The surface this binder covers, on a RICIN domain-containing protein from Streptomyces, combines a hydrophobic stretch near the N-terminus with a patch of loops, strands and a short helix bearing aromatic and charged side chains.

Target sequence: MRFGKIFGVTAGASLLFIGVGTGTANASGSAIIENQHSGLCIGVGSQRGNGAPAIQWGCVPGGVTPSDMKWSRWDGSASDGTAVTLLRNHYSDKCLGVGSSLANGAGVIQWDCNNASDEKWWFEDGELRNVYSGKCLGTGSSQSTGTQLIQWDCNGASDERWRMYSV

The starting binder has three helices: SQAERFEEFEEIYNELVEAFKEVKSEEDRQELLEALNVLLDQSEDVYHDVYYEGQDPELKAKFAELILGIEDLIAQAQQ

Predicted starting complex, target first:
């Protein structure tokens, strides 16, 4: 308990001792997710609520990326047995999803991680395709920071293609 | 305040740097890593707010440097 004593003294003032082993880090690791058209990164800004938008924002090359643009990757399976990923935000602790919408142009959101198919994504050839809707995550050709991400029919365009960088 | 949180986190970080020099066992190493990960999580949470508030670029830079130091020490302790 050597380090527990250090934690205990400081945690009494700062609560640093809480949550041992309850962090968000996991075996699949974390990623920054950059759009190939805009060069911007998926984040949530300072919003933690269910239904709040997922947005694109300026990536921080060579610097420390704020936690809202860091995503833990979690392995999962679709109902047909194919491998999928779930994306859990470091800041909000919520998952990237589309809710119940099947529509083109519907805004992509964050929601409590509930293992529903709208929070499961196939990641293939740079495309993030939603298991529930079958549509791809995109920016609607936006290159502006703060734009809410959308789902749209997968069309191979660069605004529907993403790069993941391990962090 | 955020500046006071920085000073607290920096002090803890400096203590963990010294503790790393005294790691002798796998148990010590695991305890150190747990402490560093908790400190990293807490530091990143405050850094996020400092980053988006945009009011104190010097404090933002200090937190960024601290976070990089914590991550480096985690990497060293994992070897």
């Amino acid at each position: 308990m050597r380090f527990g004593k250090i934690f205990g003294v400081t945690a009494g003032a700062s609560l640093l001792f809480i949550g041992v082993g309850t962090g968000t880090a996991n075996a699949s690791g974390s990623a920054i997710i950059e759009n190939q058209h805009s060069g911007l990164c998926i984040g949530v800004g300072s919003q933690r609520g269910n239904g709040a938008p997922a947005i694109q924002w300026g990536c921080v090359p060579g610097g420390v990326t704020p936690s809202d643009m860091k995503w833990s990757r979690w392995d999962g399976s679709a109902s047909d047995g194919t491998a999928v990923t779930l994306l859990r935000n470091h800041y909000s602790d919520k998952c990237l999803g589309v809710g119940s919408s099947l529509a083109n142009g519907a805004g992509v959101i964050q929601w409590d991680c509930n293992n529903a198919s709208d929070e499961k994504w196939w990641f293939e050839d740079g495309e993030l395709r939603n298991v529930y809707s079958g549509k791809c995550l995109g920016t609607g050709s936006s290159q502006s920071t703060g734009t809410q991400l959308i789902q749209w029919d997968c069309n191979g365009a660069s605004d529907e293609r993403w790069r993941m960088y391990s962090v | 305040s955020q500046a006071e949180r920085f000073e607290e986190f920096e002090e803890i970080y400096n203590e963990l740097v010294e503790a790393f020099k005294e790691v002798k066992s796998e148990e010590d190493r695991q305890e150190l890593l747990e402490a560093l990960n908790v400190l990293l999580d807490q530091s990143e949470d405050v850094y996020h707010d400092v980053y988006y508030e945009g009011q104190d670029p010097e404090l933002k830079a200090k937190f960024a440097e601290l976070i990089l130091g914590i991550e480096d020490l985690i990497a060293q302790a994992q070897q």

All structures and binding effects described here are computed, and none is measured. Each candidate is made from, and compared with, the best design so far, called the template.

What happens when the binder's Leu16, in helix 1, is changed to Tyr? Predicted binding is essentially unchanged. Leu only grazes the target's Phe3, whereas Tyr rests against its Phe7. The new aromatic contact brings no clear benefit, and the template stays.

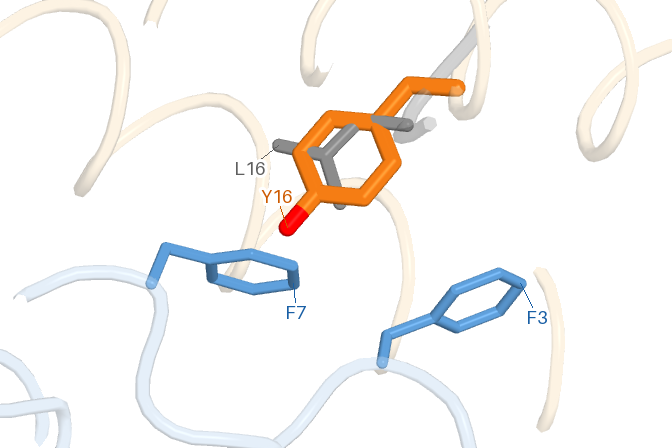
Leu16 to Tyr near the target's Phe3 and Phe7, with the old side chain gray, the new one orange and target residues blue. Dashes in these pictures mark polar contacts in a single prediction; the text follows the consensus of the predictions, so the two can differ.

What does Tyr47 to Lys do in the binder's helix 2? The candidate is predicted to bind far more weakly. Tyr lies against the target's Val64 and Pro66 and hydrogen-bonds to the Val64 backbone. With Lys, no reliable complex is modelled, probably because a flexible, charged chain replaces that ring poorly.

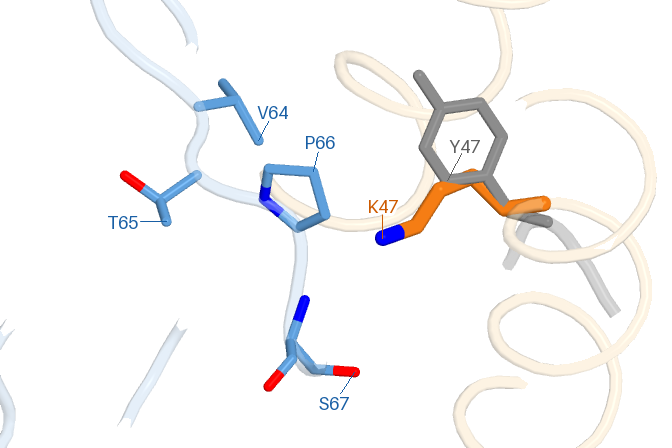
Tyr47 to Lys, with the target's Val64, Thr65, Pro66 and Ser67.

How does the neighboring binder edit, His48 to Phe, fare? Predicted affinity decreases sharply. His sits among the target's Ser46, Asp68 and Tyr91 and hydrogen-bonds to the Gly45 backbone. Phe leaves the binder's placement uncertain, perhaps because its larger ring does not fit.

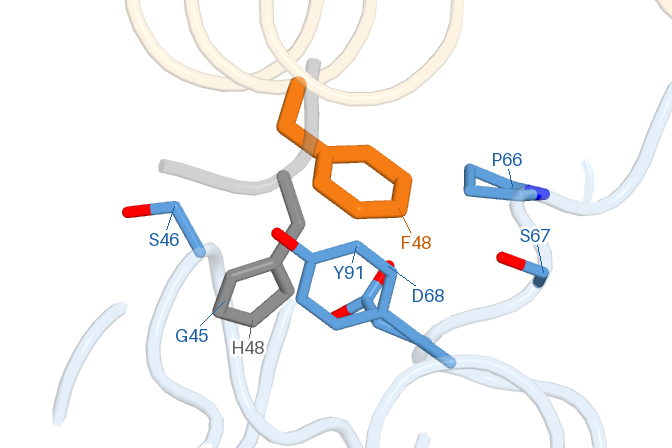
His48 to Phe, with the target's Gly45, Ser46, Asp68 and Tyr91.

What follows from Leu32 to Arg, earlier in the same helix? Predicted binding is weaker. Leu contacts the target's Phe3, but Arg finds no lasting partner, suggesting that charge suits this hydrophobic spot poorly. The binder shifts, bringing its Ala19 and Leu39 against Phe7, yet the template remains ahead.

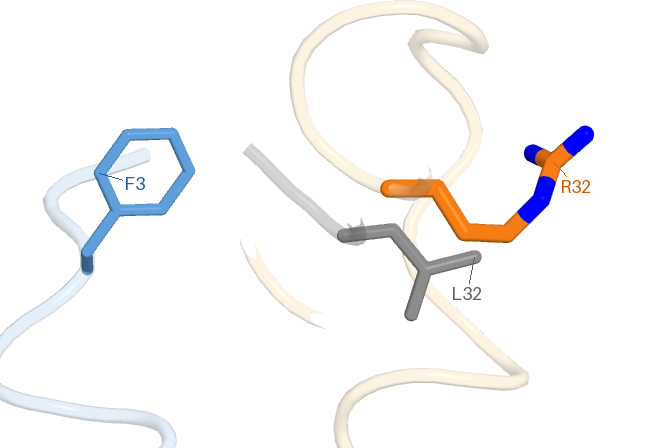
Leu32 to Arg, with the target's Phe3.

And if the binder's His48 goes to Ile? This edit is predicted to boost binding. Ile gives up the hydrogen bond but nestles against the target's Gly45, Ser46, Asp68 and Tyr91. Given the result with Phe, compact shape probably matters more than hydrophobicity alone. The binder also shifts, and its Glu44 trades a salt bridge with the target's Lys70 for hydrogen bonds to Ser67. This candidate becomes the template.

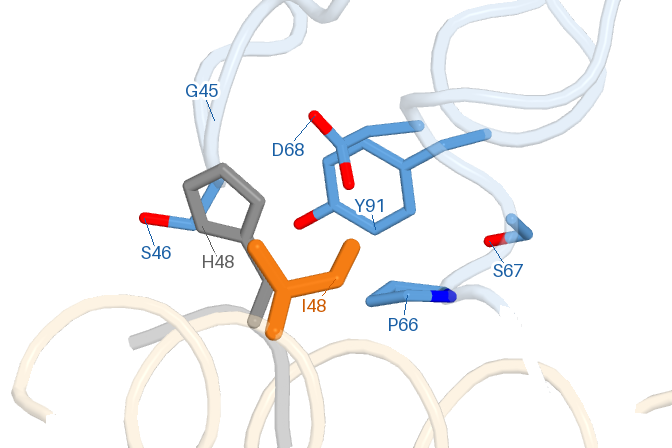
His48 to Ile, with the target's Gly45, Ser46, Asp68 and Tyr91.

What comes of combining Ala19 to Gln in helix 1 with Leu32 to Phe and Asp41 to Phe in helix 2? Predicted affinity stays about level. In the current template, none of these positions holds the target firmly. Gln19 and Phe32 now meet the target's Phe3, Gln19 hydrogen-bonds to its Gly4 backbone, and Phe41 leans on its Arg48. The contacts do not explain the lack of gain, and the edits are dropped.

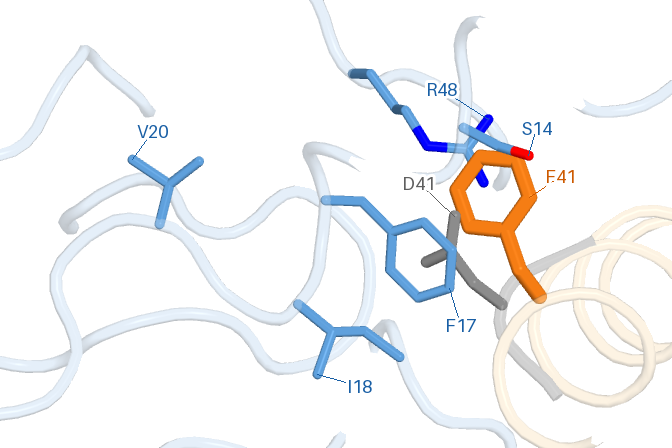
Asp41 to Phe, with the target's Ser14, Phe17, Ile18, Val20 and Arg48.

How does helix 2 take Glu31 to Asp, Glu34 to Val and Ile48 to Glu together? Predicted binding is greatly reduced, and no dependable arrangement emerges. Glu31 and Glu34 have little or no contact in the template, while Ile48 is well engaged. A negative charge beside the target's Asp68 is a plausible cause, though this candidate cannot isolate it.

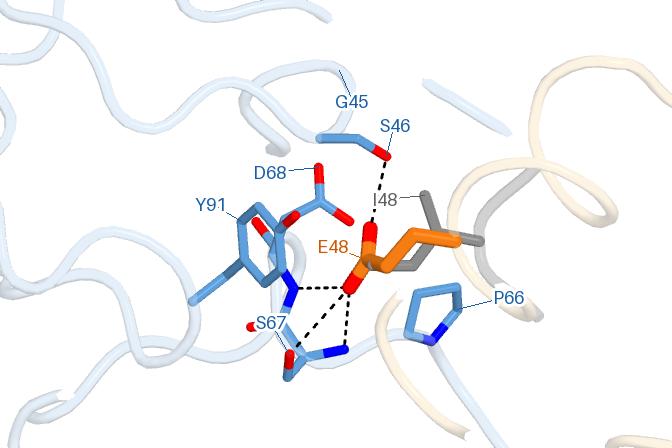
Ile48 to Glu, with the target's Gly45, Ser46, Asp68 and Tyr91.

What about Asp45 to Glu in helix 2, paired with Ala64 to Ile in helix 3? The pair is predicted to diminish binding. Asp45 forms a salt bridge with the target's Arg48 and a hydrogen bond with its Tyr91; the longer Glu loses both, though it still touches Tyr91. Ile64, like Ala, contacts the target's Val64, and the binder shifts. Either edit could be responsible, and the template stays.

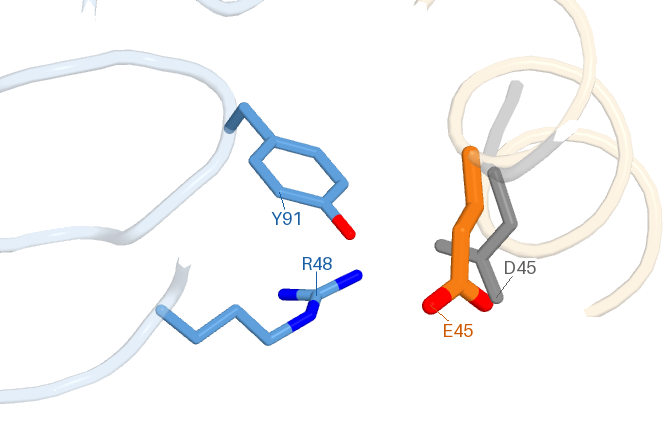
Asp45 to Glu, with the target's Arg48 and Tyr91.

What if Asp45 to Glu comes instead with Leu32 to Phe and Gln42 to Phe? Predicted binding is stronger. The binder's Phe32 reaches the target's Phe3, and Phe42 settles against its Thr10, where Gln only brushes Ala13 and Ser14. Glu45 again loses the salt bridge and hydrogen bond, so those losses need not spoil a design. Added hydrophobic contact may compensate, but no single edit can take the credit. All three enter the template.

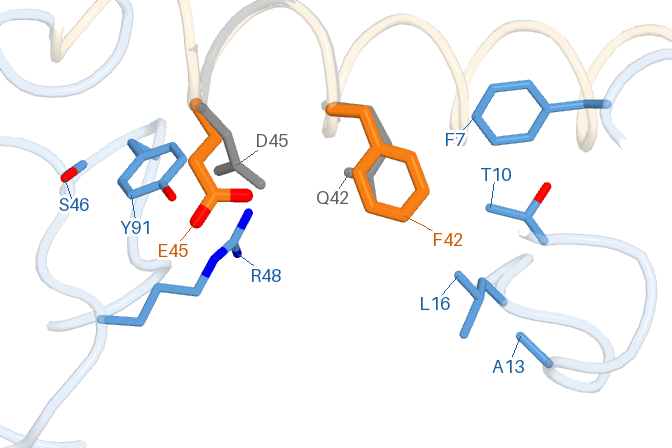
Gln42 to Phe and Asp45 to Glu, with target residues including Phe7, Thr10, Arg48 and Tyr91.

What do Asp41 to Phe and Glu44 to Gln do in helix 2? Predicted affinity increases. In this template, Asp41 forms a salt bridge with the target's Arg48; Phe instead lies against both Arg48 and Tyr91. Gln44 loses the hydrogen bond to the target's Ser67 side chain, keeps the backbone one and adds contact with Pro66. The binder's Glu45 also gains a hydrogen bond to Tyr91. Phe41 brought no net gain in an earlier combination, so its value may depend on its neighbors. Both edits are carried forward.

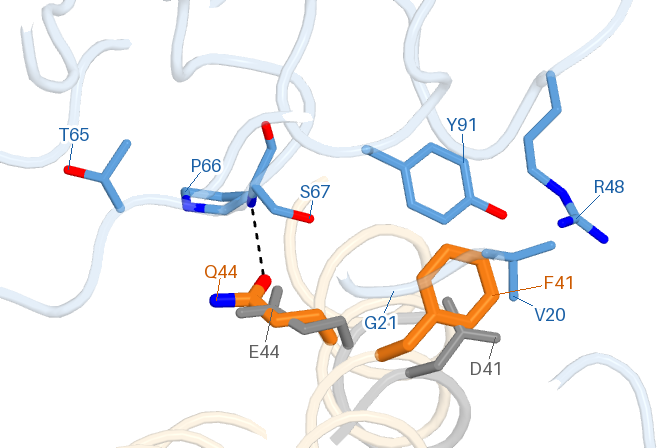
Glu44 to Gln and Asp41 to Phe, with the target's Arg48, Pro66, Ser67 and Tyr91.

Where do the binder edits Glu8 to His, Tyr47 to Ile and Tyr52 to Leu lead? Predicted binding is much weaker, with no trustworthy model of the complex. Glu8 has no stable contact, but Tyr47 covers the target's Val64 and Pro66, while Tyr52 touches its Gly45, Trp57 and Met69 and hydrogen-bonds to Asp68. Aliphatic replacements offer neither ring nor hydroxyl, which probably matters, although the effects cannot be separated.

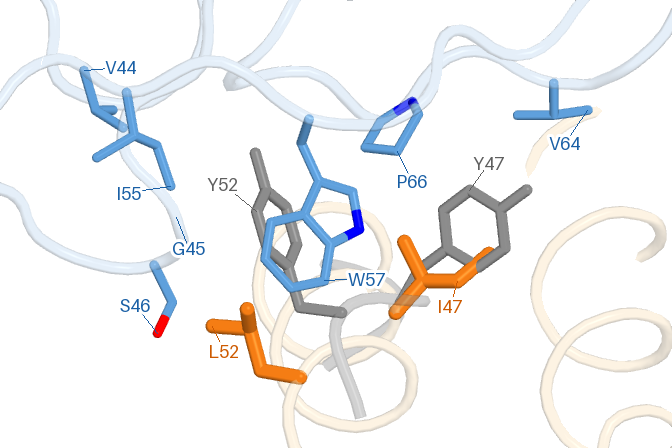
Tyr52 to Leu and Tyr47 to Ile, laid onto the template's pose, with the target's Gly45, Trp57, Val64 and Pro66.

How do Ala35 to Glu, Phe41 to Leu and Tyr51 to Phe play out in helix 2? This candidate is predicted to bind more weakly. Glu35 adds contact with the target's Phe7 and a hydrogen bond to its Gly4 backbone, but Leu41 keeps Tyr91 and loses Arg48. Phe51 retains the hydrophobic contacts of Tyr but, lacking a hydroxyl, cannot hydrogen-bond to the target's Gly58 and Cys59 backbone. The losses seem to outweigh the gains, and the template stands.

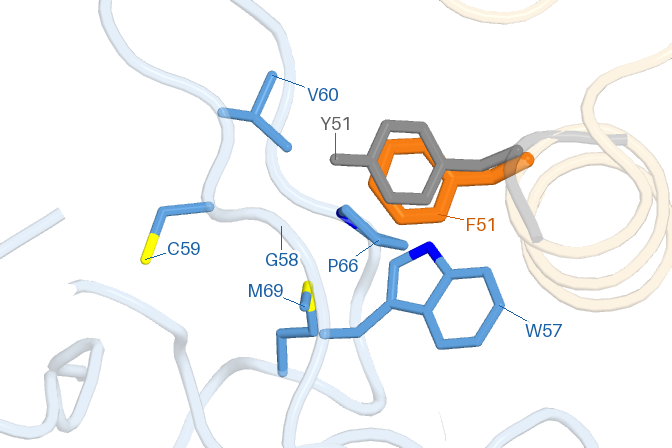
Tyr51 to Phe, with the target's Trp57, Gly58, Cys59, Val60, Pro66 and Met69.

What is the effect of Glu31 to Ala with Phe32 to Tyr? Predicted binding hardly moves. Both binder positions touch the target's Phe3 before and after, so neither the acid at 31 nor a hydroxyl at 32 appears important. The template is kept.

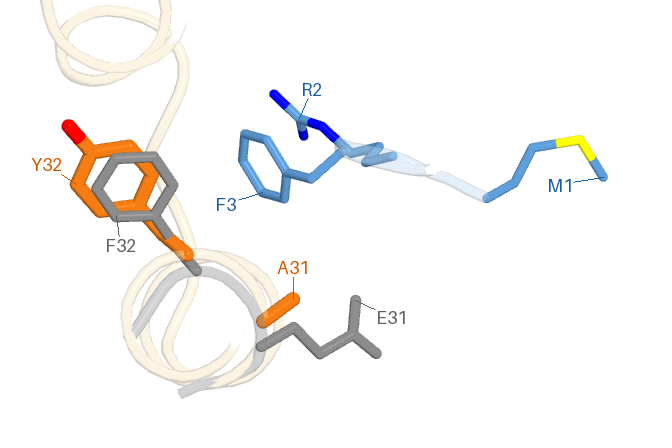
Glu31 to Ala and Phe32 to Tyr, with the target's Met1, Arg2 and Phe3.

What happens with Leu39 to Met in helix 2 and Ala64 to Glu in helix 3? Predicted affinity is much the same. Met39 loses Leu's contact with the target's Phe7, which the binder's Ala35 picks up, and Glu64 still touches the target's Val64. These positions seem tolerant, and neither edit is adopted.

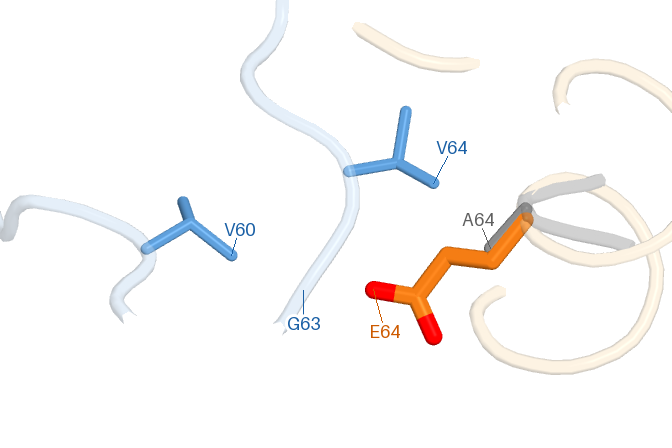
Ala64 to Glu, with the target's Val60, Gly63 and Val64.

What does the binder's Phe32 to Ile do alone? Predicted binding is about equal to the template's. Ile only skims the target's Phe3, and the binder's Asp28 loses its salt bridge with Arg2. A ring therefore seems dispensable here, though Phe stays.

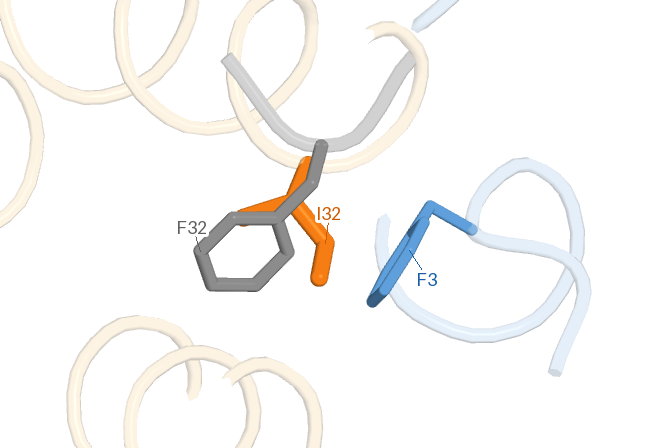
Phe32 to Ile, with the target's Phe3.

And Val23 to Thr, in the loop after the binder's helix 1? There is no clear change in predicted binding. Val makes glancing contact with the target's Phe3, and the similarly sized, more polar Thr makes none that lasts. The position appears peripheral, and the template is unchanged.

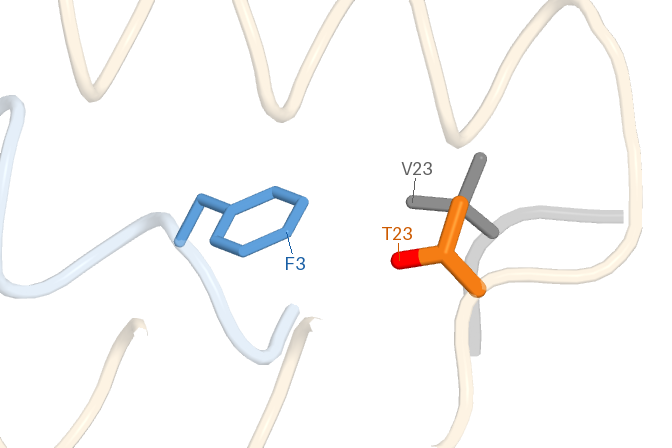
Val23 to Thr, with the target's Phe3.

The best design carries Leu32 to Phe, Asp41 to Phe, Gln42 to Phe, Glu44 to Gln, Asp45 to Glu and His48 to Ile. It is predicted to bind far more tightly than the start, with a confidently modelled interface.

Final sequence: SQAERFEEFEEIYNELVEAFKEVKSEEDRQEFLEALNVLLFFSQEVYIDVYYEGQDPELKAKFAELILGIEDLIAQAQQ

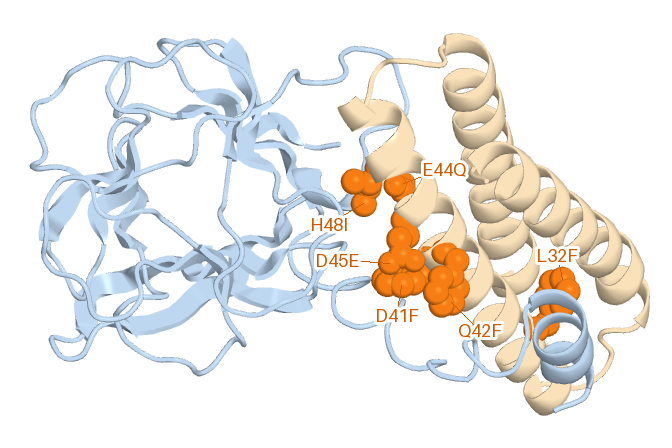
The final complex, with the target pale blue, the binder pale orange and side chains that differ from the start as orange spheres.

The predictions favor an interface carried by the later part of helix 2. They favor compact, hydrophobic Ile at binder position 48, against the target's Gly45, Ser46, Asp68 and Tyr91. Around it, Tyr47, Tyr51 and Tyr52 cover the target's Trp57, Val60, Val64 and Pro66 while supplying hydrogen bonds, though only Tyr47 is tested alone. As a combination, they favor binder Phe41 against Arg48 and Tyr91, neutral Gln44 at Ser67, and Glu45 at Tyr91. Contacts with the target's Phe3 and Phe7 are more forgiving, and several uncharged side chains suit binder position 32. In the binder, the predictions argue against Arg at 32, Lys at 47 and Phe at 48 and, less directly, against an acid at 48 or stripping those tyrosines of their rings or hydroxyls.